Researcher: The binder covers a mostly helical patch, bordered by a short stretch of strand, on a PAS domain S-box protein from Nostocales.

The target, possibly one domain of that protein, reads: MTHYIDEILNTAPCGFLSFTDDGTIVMVNATLLELLGQELDELWGKKIELILPIASRIFYQTHFFPLLKMHGKAEEIYFSLKSKQGNHIPVLVNGMRREKAGSFINECIFIPIHQRIQYEDEILKAKKVAEAATIAQKQADKALYCAKEQGRNQSVIFSY

The starting design, a 64-residue minibinder, reads: MTEEEFEEYYDDFADNVYGILRDEEEGVTIEEMIEALKELFHYDDPFFVRALERMVEDLEAELQ

Folding the sequences together gives this model.
């Protein structure tokens, strides 16, 4: 059973999880358990990858965890978590790496952001449109340059 | 960051991807991995995005 301070964390309006450097979950709050549809004994002592879909596992291993180790924190990082039923749950993550008693603990809070997923999709579509417009502008600029070069050469030839 | 630093980053990136693909209990296909990697292009880190592009190209070539 948790103490009073732990009870505040346990029912905080965000998910909470702490894990060791080898990815072993050593604390998880009730809010995160409810979000994932999991029980404490299903997650405690398991690897953090258990709650990550494939894409998130890659990002975790190659970027998120190295960032925690290098800088001691990772802030406002977009993730998808995987519920027990296999549903992907978009979250915003803040992580902090702490040393205690000669070992490291990684602590993360999770804020669900269903609207964030829709917003990110709209941003990605806008980026693709902007990239296409940039390519079209570069091609138009190249054509304009070529037209100016052709016109200048023709003027010089006709002048003499 | 140098091209040598990127190659070391990519080697580690690729090891993680192939580590998942080699895990027979996971059963992740190359097509499923490509789709997962494509979900990650919304991140802005240039080394990460560059690694994603290269990994997708390499995996798509393996499907041919």
């Amino acid at each position: 059973m948790t103490h009073y301070i732990d009870e505040i964390l346990n029912t905080a309006p965000c998910g909470f999880l702490s894990f060791t450097d080898d990815g072993t979950i050593v604390m998880v709050n009730a809010t995160l358990l409810e979000l994932l549809g999991q029980e404490l004994d299903e997650l405690w002592g398991k690897k953090i990858e258990l709650i990550l879909p494939i894409a998130s596992r890659i990002f975790y291993q190659t970027h998120f965890f190295p960032l925690l180790k290098m800088h001691g924190k990772a802030e406002e990082i977009y993730f998808s978590l995987k519920s027990k039923q296999g549903n992907h749950i978009p979250v915003l993550v803040n992580g902090m790496r702490r040393e205690k008693a000669g070992s490291f603990i990684n602590e993360c809070i999770f804020i669900p952001i269903h609207q964030r997923i829709q917003y990110e999709d709209e941003i990605l579509k806008a980026k693709k449109v902007a990239e296409a417009a940039t390519i079209a502008q570069k091609q138009a600029d190249k054509a304009l340059y070529c037209a100016k070069e052709q016109g200048r050469n023709q003027s010089v030839i006709f002048s003499y | 960051m140098t091209e040598e630093e990127f190659e070391e980053y990519y080697d580690d990136f690729a090891d993680n991807v192939y580590g998942i693909l080699r895990d027979e209990e996971e059963g992740v296909t190359i097509e499923e991995m490509i789709e997962a990697l494509k979900e990650l292009f919304h991140y802005d880190d240039p080394f990460f995005v560059r690694a994603l592009e290269r990994m997708v190209e390499d995996l798509e070539a393996e499907l041919q």

How do they meet?

Modeller: Every structure and binding effect here comes from a computer model's assessment of the interface, not from measurement. The target offers hydrophobic Ile54, Ala55, Ile58 and Phe59, flanked by polar Arg57, Gln61, Thr62 and His63, with Tyr78 on the strand. The binder covers these with three helices and their connecting loops.

Researcher: What do N16K, V28I and F47M do together?

Modeller: They are predicted to improve binding, and this variant becomes the running best. In binder helix 1, Lys16 lies against target Gln61 and Thr62 as asparagine does, but adds a hydrogen bond to the Gln61 backbone. Binder loop residue 28 still touches target Ile54, while position 47 makes no lasting contact. Target Arg57 switches its salt bridge from binder Glu26 to Glu24. The hydrogen bond may help, but no replacement can take sole credit.

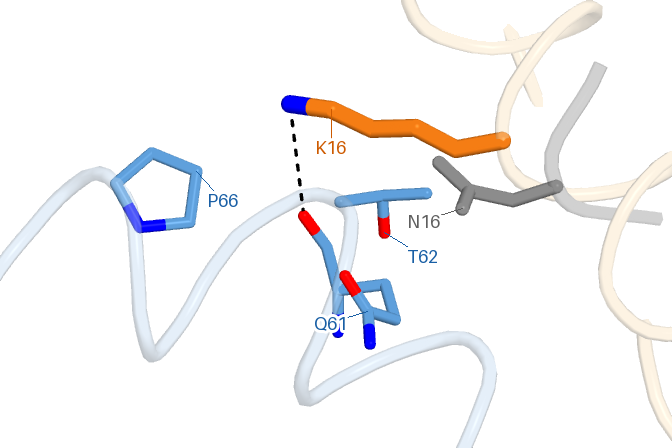
N16K beside target Gln61, Thr62 and Pro66, with the old side chain gray, the new one orange and target residues blue. Here and below, any dashes link polar atoms that lie close in one sampled model; a bond that most other predictions lack is treated as absent in the text.

Researcher: How about V17W, E39F and Y43W?

Modeller: The calculation strongly disfavors them and finds no reliable pose. In the running best, binder Val17 grazes target Ile58, binder Glu39 meets target Ala55, and binder Tyr43 contacts target Phe59 and Tyr78. Three bulkier side chains may crowd the interface.

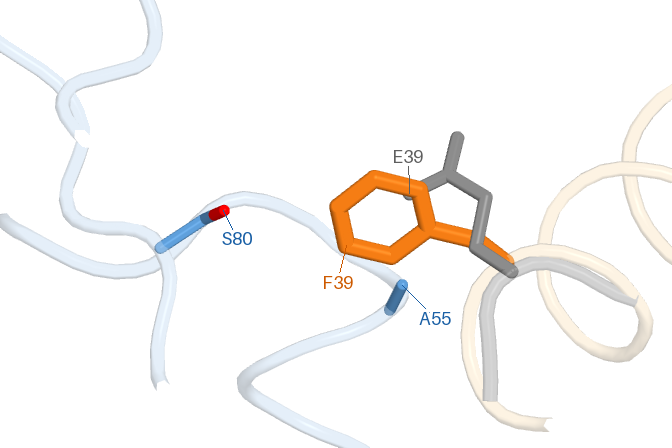
E39F overlaid on the earlier pose, near target Ala55 and Ser80.

Researcher: And A36I, Y43I and F48S?

Modeller: This variant is predicted to weaken binding greatly. The pose moves, though binder position 36 stays on target Ile54 and Ala55. Binder Ile43 cannot make tyrosine's hydrogen bond to the target Tyr78 backbone, and binder Ser48 leaves target Phe59 while hydrogen-bonding to target His63. Removing two aromatic rings around Phe59 plausibly costs more than that bond repays.

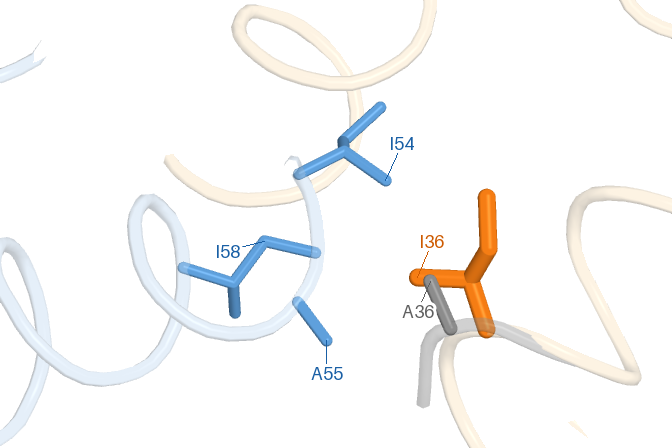
A36I beside target Ile54, Ala55 and Ile58.

Researcher: What does L40F do, in helix 2?

Modeller: It is predicted to impair binding. Leucine rests on target Ala55 and Ile58, whereas phenylalanine trades Ile58 for Phe59. Binder Leu37 also loses target Ile58, suggesting that the rigid ring disturbs the packing of its neighbours.

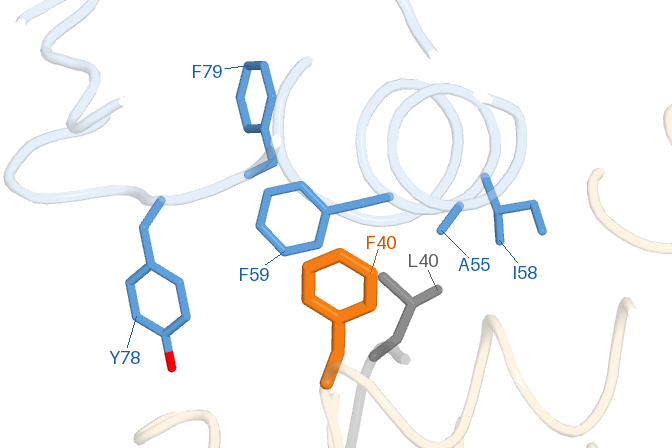
L40F among target Ala55, Ile58 and Phe59.

Researcher: What about E39F alone?

Modeller: By the model, it is less likely to bind. Glutamate in binder helix 2 lies against target Ala55, which the ring only brushes, and the binder shifts. Extra hydrophobic surface apparently offers little unless it can settle against something.

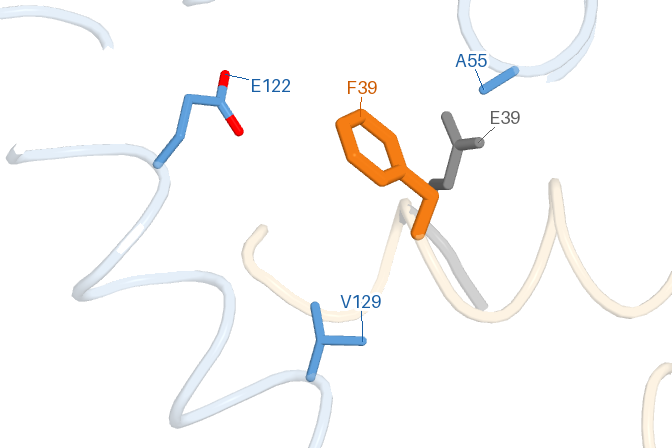
E39F near target Ala55, Glu122 and Val129, with the old binder overlaid on the new pose.

Researcher: How do I20A, E39Y and D45E fare?

Modeller: They are predicted to be highly deleterious, and no dependable pose emerges. Beforehand, binder Ile20 spans target Arg57, Ile58 and Gln61, while binder Glu39 and Asp45 touch target Ala55 and His63 respectively. Alanine could leave a gap, but its effect cannot be separated from the others.

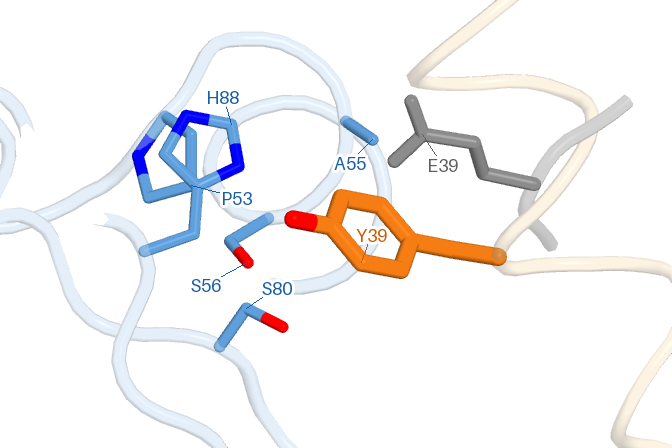
E39Y overlaid on the earlier pose, near target Pro53, Ala55 and Ser56.

Researcher: What comes of E24M, Y43F and F48Y?

Modeller: The set is predicted to be neutral, so the running best stands. Binder Met24 exchanges a salt bridge with target Arg57 for contact with target Ile54. Binder Phe43 keeps target Phe59 but, lacking a hydroxyl, loses the bond to target Tyr78. Binder Tyr48 gains a hydrogen bond to target Thr62, while binder Lys16 leaves target Gln61. Gains and losses may cancel.

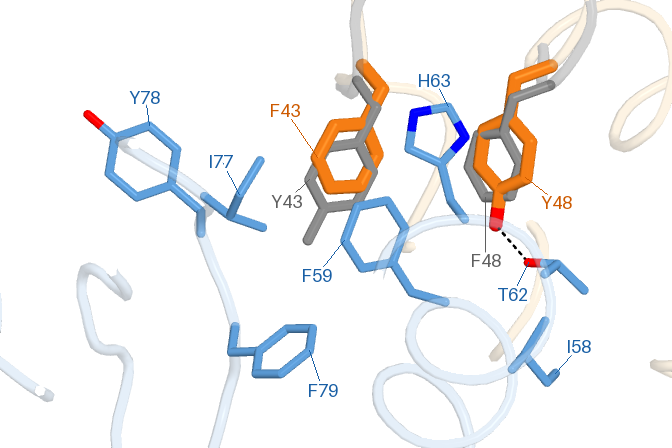
F48Y and Y43F with target Phe59, Thr62, His63 and Tyr78.

Researcher: And L40Y?

Modeller: The calculation disfavors it. Tyrosine hydrogen-bonds to the backbone of target Ala55, but like phenylalanine it gives up target Ile58 for Phe59. The pose changes, and binder Lys16 loses its hydrogen bond. Both rings seem to fit here less well than leucine.

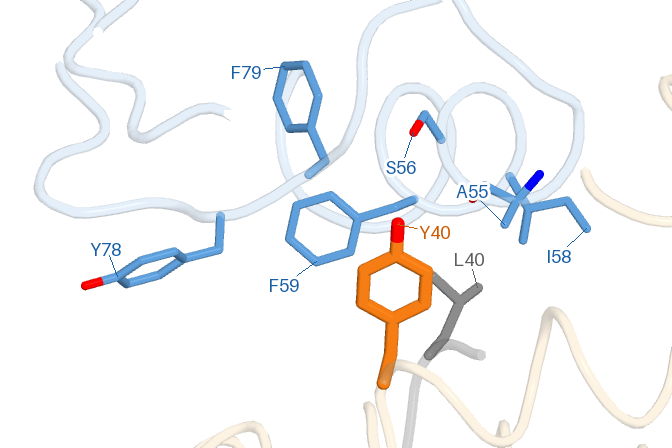
L40Y among target Ala55, Ile58 and Phe59.

Researcher: What happens with K16H, I28R and L37A?

Modeller: The model finds this variant far less likely to bind and cannot place it with confidence. The original binder residues supply a hydrogen bond to target Gln61 and hydrophobic cover for target Ile54 and Ile58. A charge beside Ile54 or a hollow beside Ile58 could each be costly.

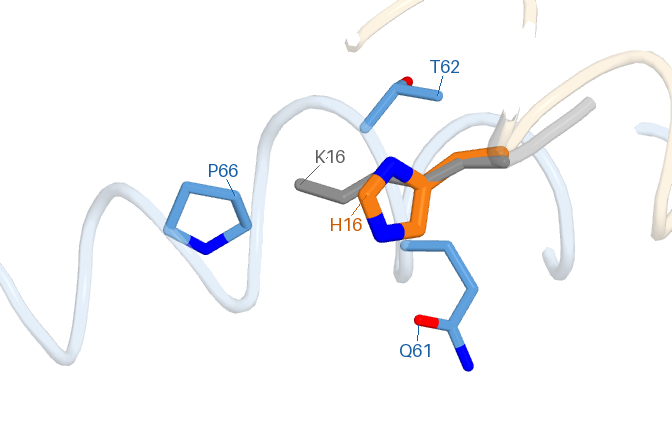
K16H overlaid on the earlier pose, beside target Gln61, Thr62 and Pro66.

Researcher: How does K16M compare with the running best?

Modeller: It is predicted to weaken binding. Methionine still reaches target Gln61 and Thr62, but has no amino group to donate the backbone hydrogen bond. That suggests lysine's tip matters as well as its length, although binder Leu37 also slips off target Ile58.

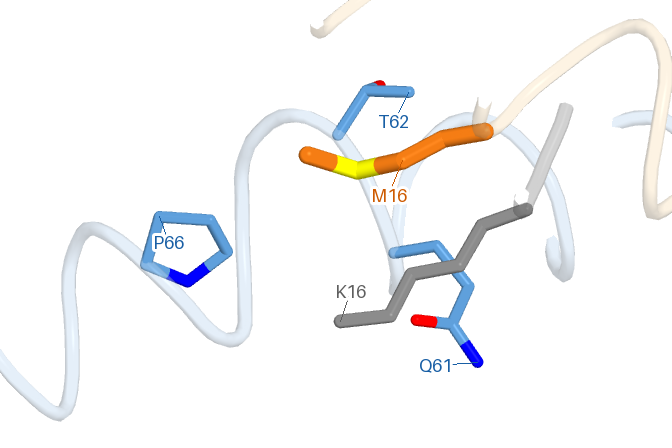
K16M beside target Gln61, Thr62 and Pro66.

Researcher: What about F48M, in helix 3?

Modeller: This replacement is predicted to be deleterious. Both side chains touch target Phe59 and His63, but elsewhere binder Lys16 loses target Gln61 and binder Ala36 loses target Ala55. A flat ring may seat the binder against those aromatic residues better than a flexible chain does.

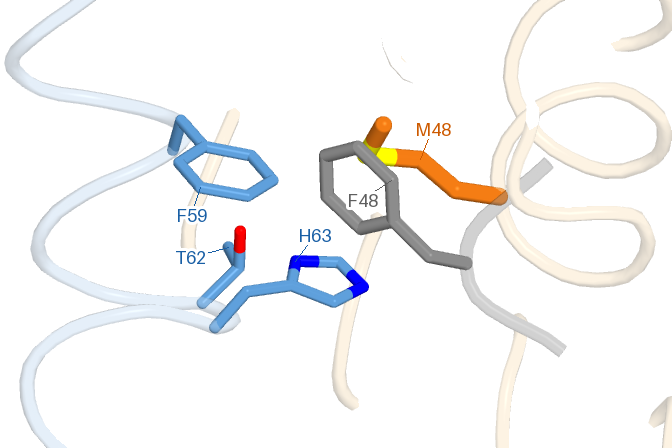
F48M beside target Phe59, Thr62 and His63.

Researcher: And I20D, in helix 1?

Modeller: It is disfavored by the calculation. Aspartate keeps target Gln61 but loses isoleucine's contacts with target Arg57 and Ile58. The binder moves, gaining a salt bridge from its Glu25 to Arg57 and losing its Lys16 hydrogen bond. A short, charged side chain is probably poor cover for Ile58.

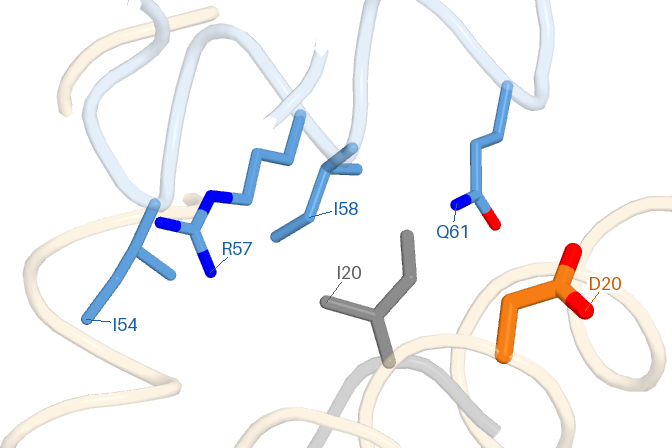
I20D among target Ile54, Arg57, Ile58 and Gln61.

Researcher: What do F13L, E39F and F48L give?

Modeller: Together they are predicted to impair binding severely, leaving no trustworthy pose. The binder loses the Phe13 ring from target Thr62 and the Phe48 ring from target Phe59 and His63. E39F is already disfavored alone, and these losses may compound it.

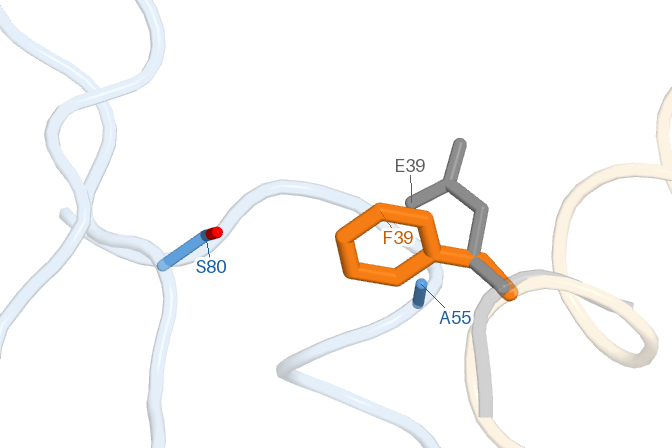
E39F near target Ala55 and Ser80, overlaid on the earlier pose.

Researcher: What does M33I do, in helix 2?

Modeller: It is predicted to strengthen binding and is carried into the running best. Binder Met33 has no stable target contact by this stage, whereas isoleucine sits on target Ile58. The pose adjusts, and target Arg57 pairs with binder Glu26 again instead of Glu24. The branched, less flexible side chain plausibly completes the hydrophobic cluster around Ile58.

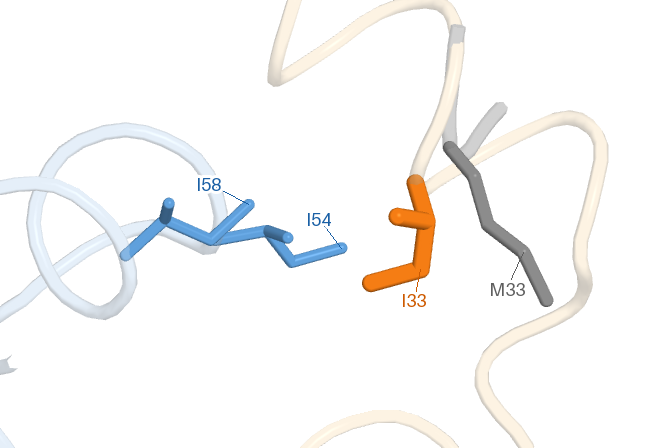
M33I beside target Ile54 and Ile58.

Researcher: How about M1P?

Modeller: It is predicted to be neutral and is not kept. Neither residue at the binder's amino terminus holds a target contact. The pose shifts and target Arg57 returns to binder Glu24, so which glutamate it pairs with may matter little.

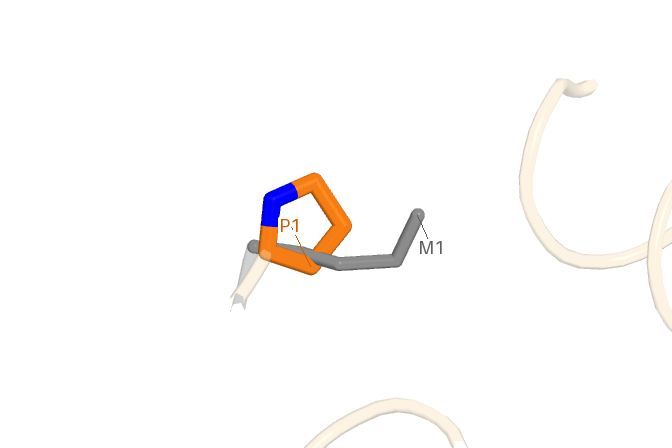
M1P, with the old binder overlaid on the new pose and no target residue close enough to draw.

Researcher: And Y43R?

Modeller: The calculation neither favors nor disfavors it, so tyrosine stays. From this binder loop, arginine preserves both the contact with target Phe59 and the hydrogen bond to the target Tyr78 backbone, and also leans on Tyr78. A long side chain ending in a donor apparently does the same job.

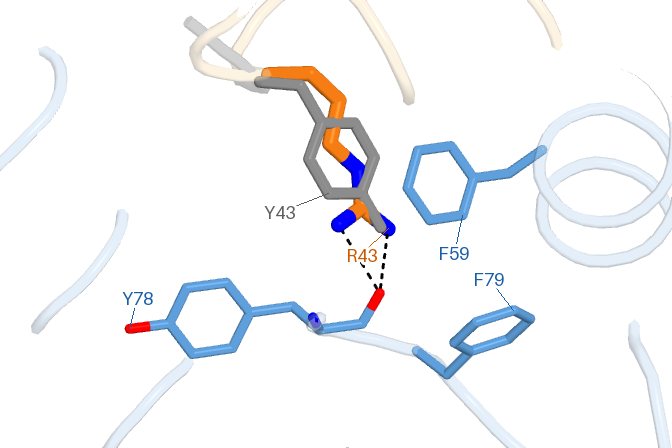
Y43R beside target Phe59, Tyr78 and Phe79, with the old binder overlaid on the new pose.

Researcher: What follows from I33D, A36V and L40V?

Modeller: They are strongly disfavored by the calculation. Both valines retain their positions' target partners, but binder Asp33 loses target Ile58, and in the altered pose binder Ile28 leaves target Ile54. A carboxylate in the hydrophobic cluster is a likely cause, though valine's low helix propensity could contribute.

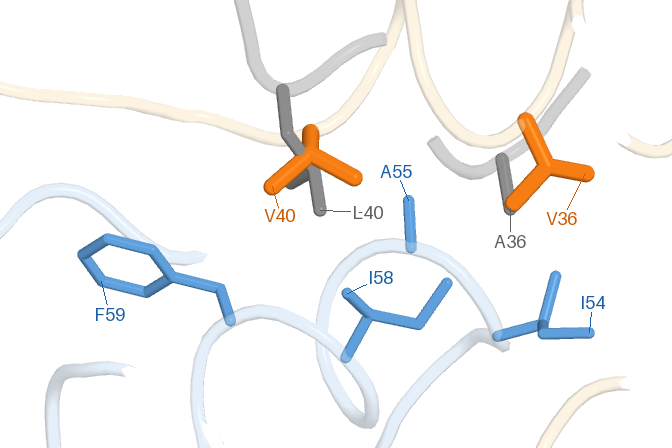
L40V and A36V with target Ile54, Ala55, Ile58 and Phe59.

Researcher: What about A14S?

Modeller: Predicted binding is essentially unchanged, and alanine stays. This position in binder helix 1 has no persistent target contact with or without the hydroxyl.

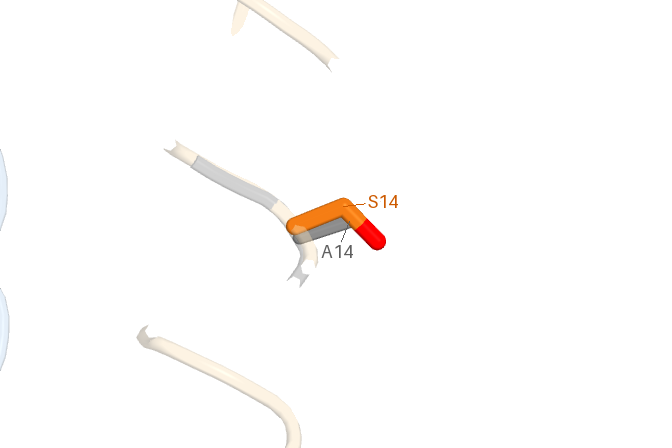
A14S, with no target residue close enough to draw.

Researcher: And F48L alone?

Modeller: It is predicted to weaken binding. Leucine still meets target Phe59 and His63, and binder Tyr9 gains a hydrogen bond to that histidine, but binder Ile33 and Leu37 both lose target Ile58. As with methionine, removing the ring seems to loosen packing elsewhere.

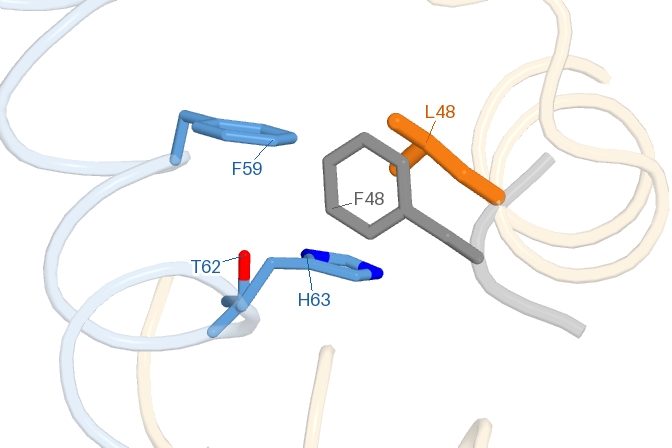
F48L beside target Phe59, Thr62 and His63.

Researcher: Which design is best overall?

Modeller: The one carrying N16K, V28I, M33I and F47M, which is favored over the start and has a confidently predicted interface: MTEEEFEEYYDDFADKVYGILRDEEEGITIEEIIEALKELFHYDDPMFVRALERMVEDLEAELQ

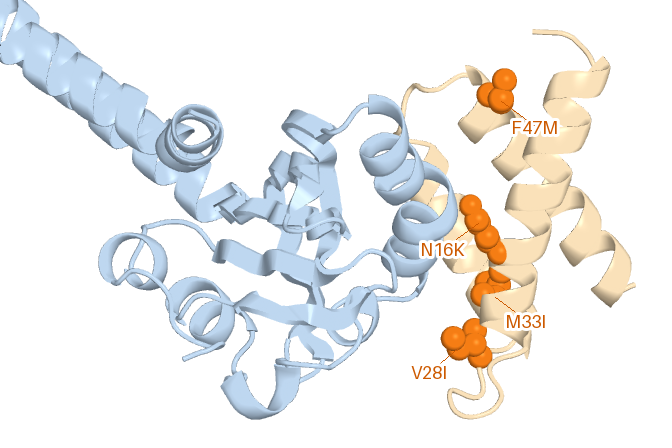
The final complex, with the target pale blue, the binder pale orange and side chains that differ from the start as orange spheres.

Researcher: What does this target want from a binder?

Modeller: The predictions favor aliphatic cover for target Ile54, Ala55 and Ile58, supplied by binder Ile20, Ile28, Ile33, Ala36, Leu37 and Leu40. Against target Phe59 and His63, they prefer an aromatic ring at binder position 48. At the edges, they favor long hydrogen-bond donors that reach the target backbone: binder Lys16 for target Gln61, and tyrosine or arginine at binder position 43 for target Tyr78. A binder loop glutamate, at 24 or 26, partners target Arg57.

On the binder, they argue against rings at 39 or 40, methionine or leucine at 48, methionine at 16, and aspartate at 20 or, less certainly, 33. A new polar contact does not appear to make up for lost packing on target Ile58.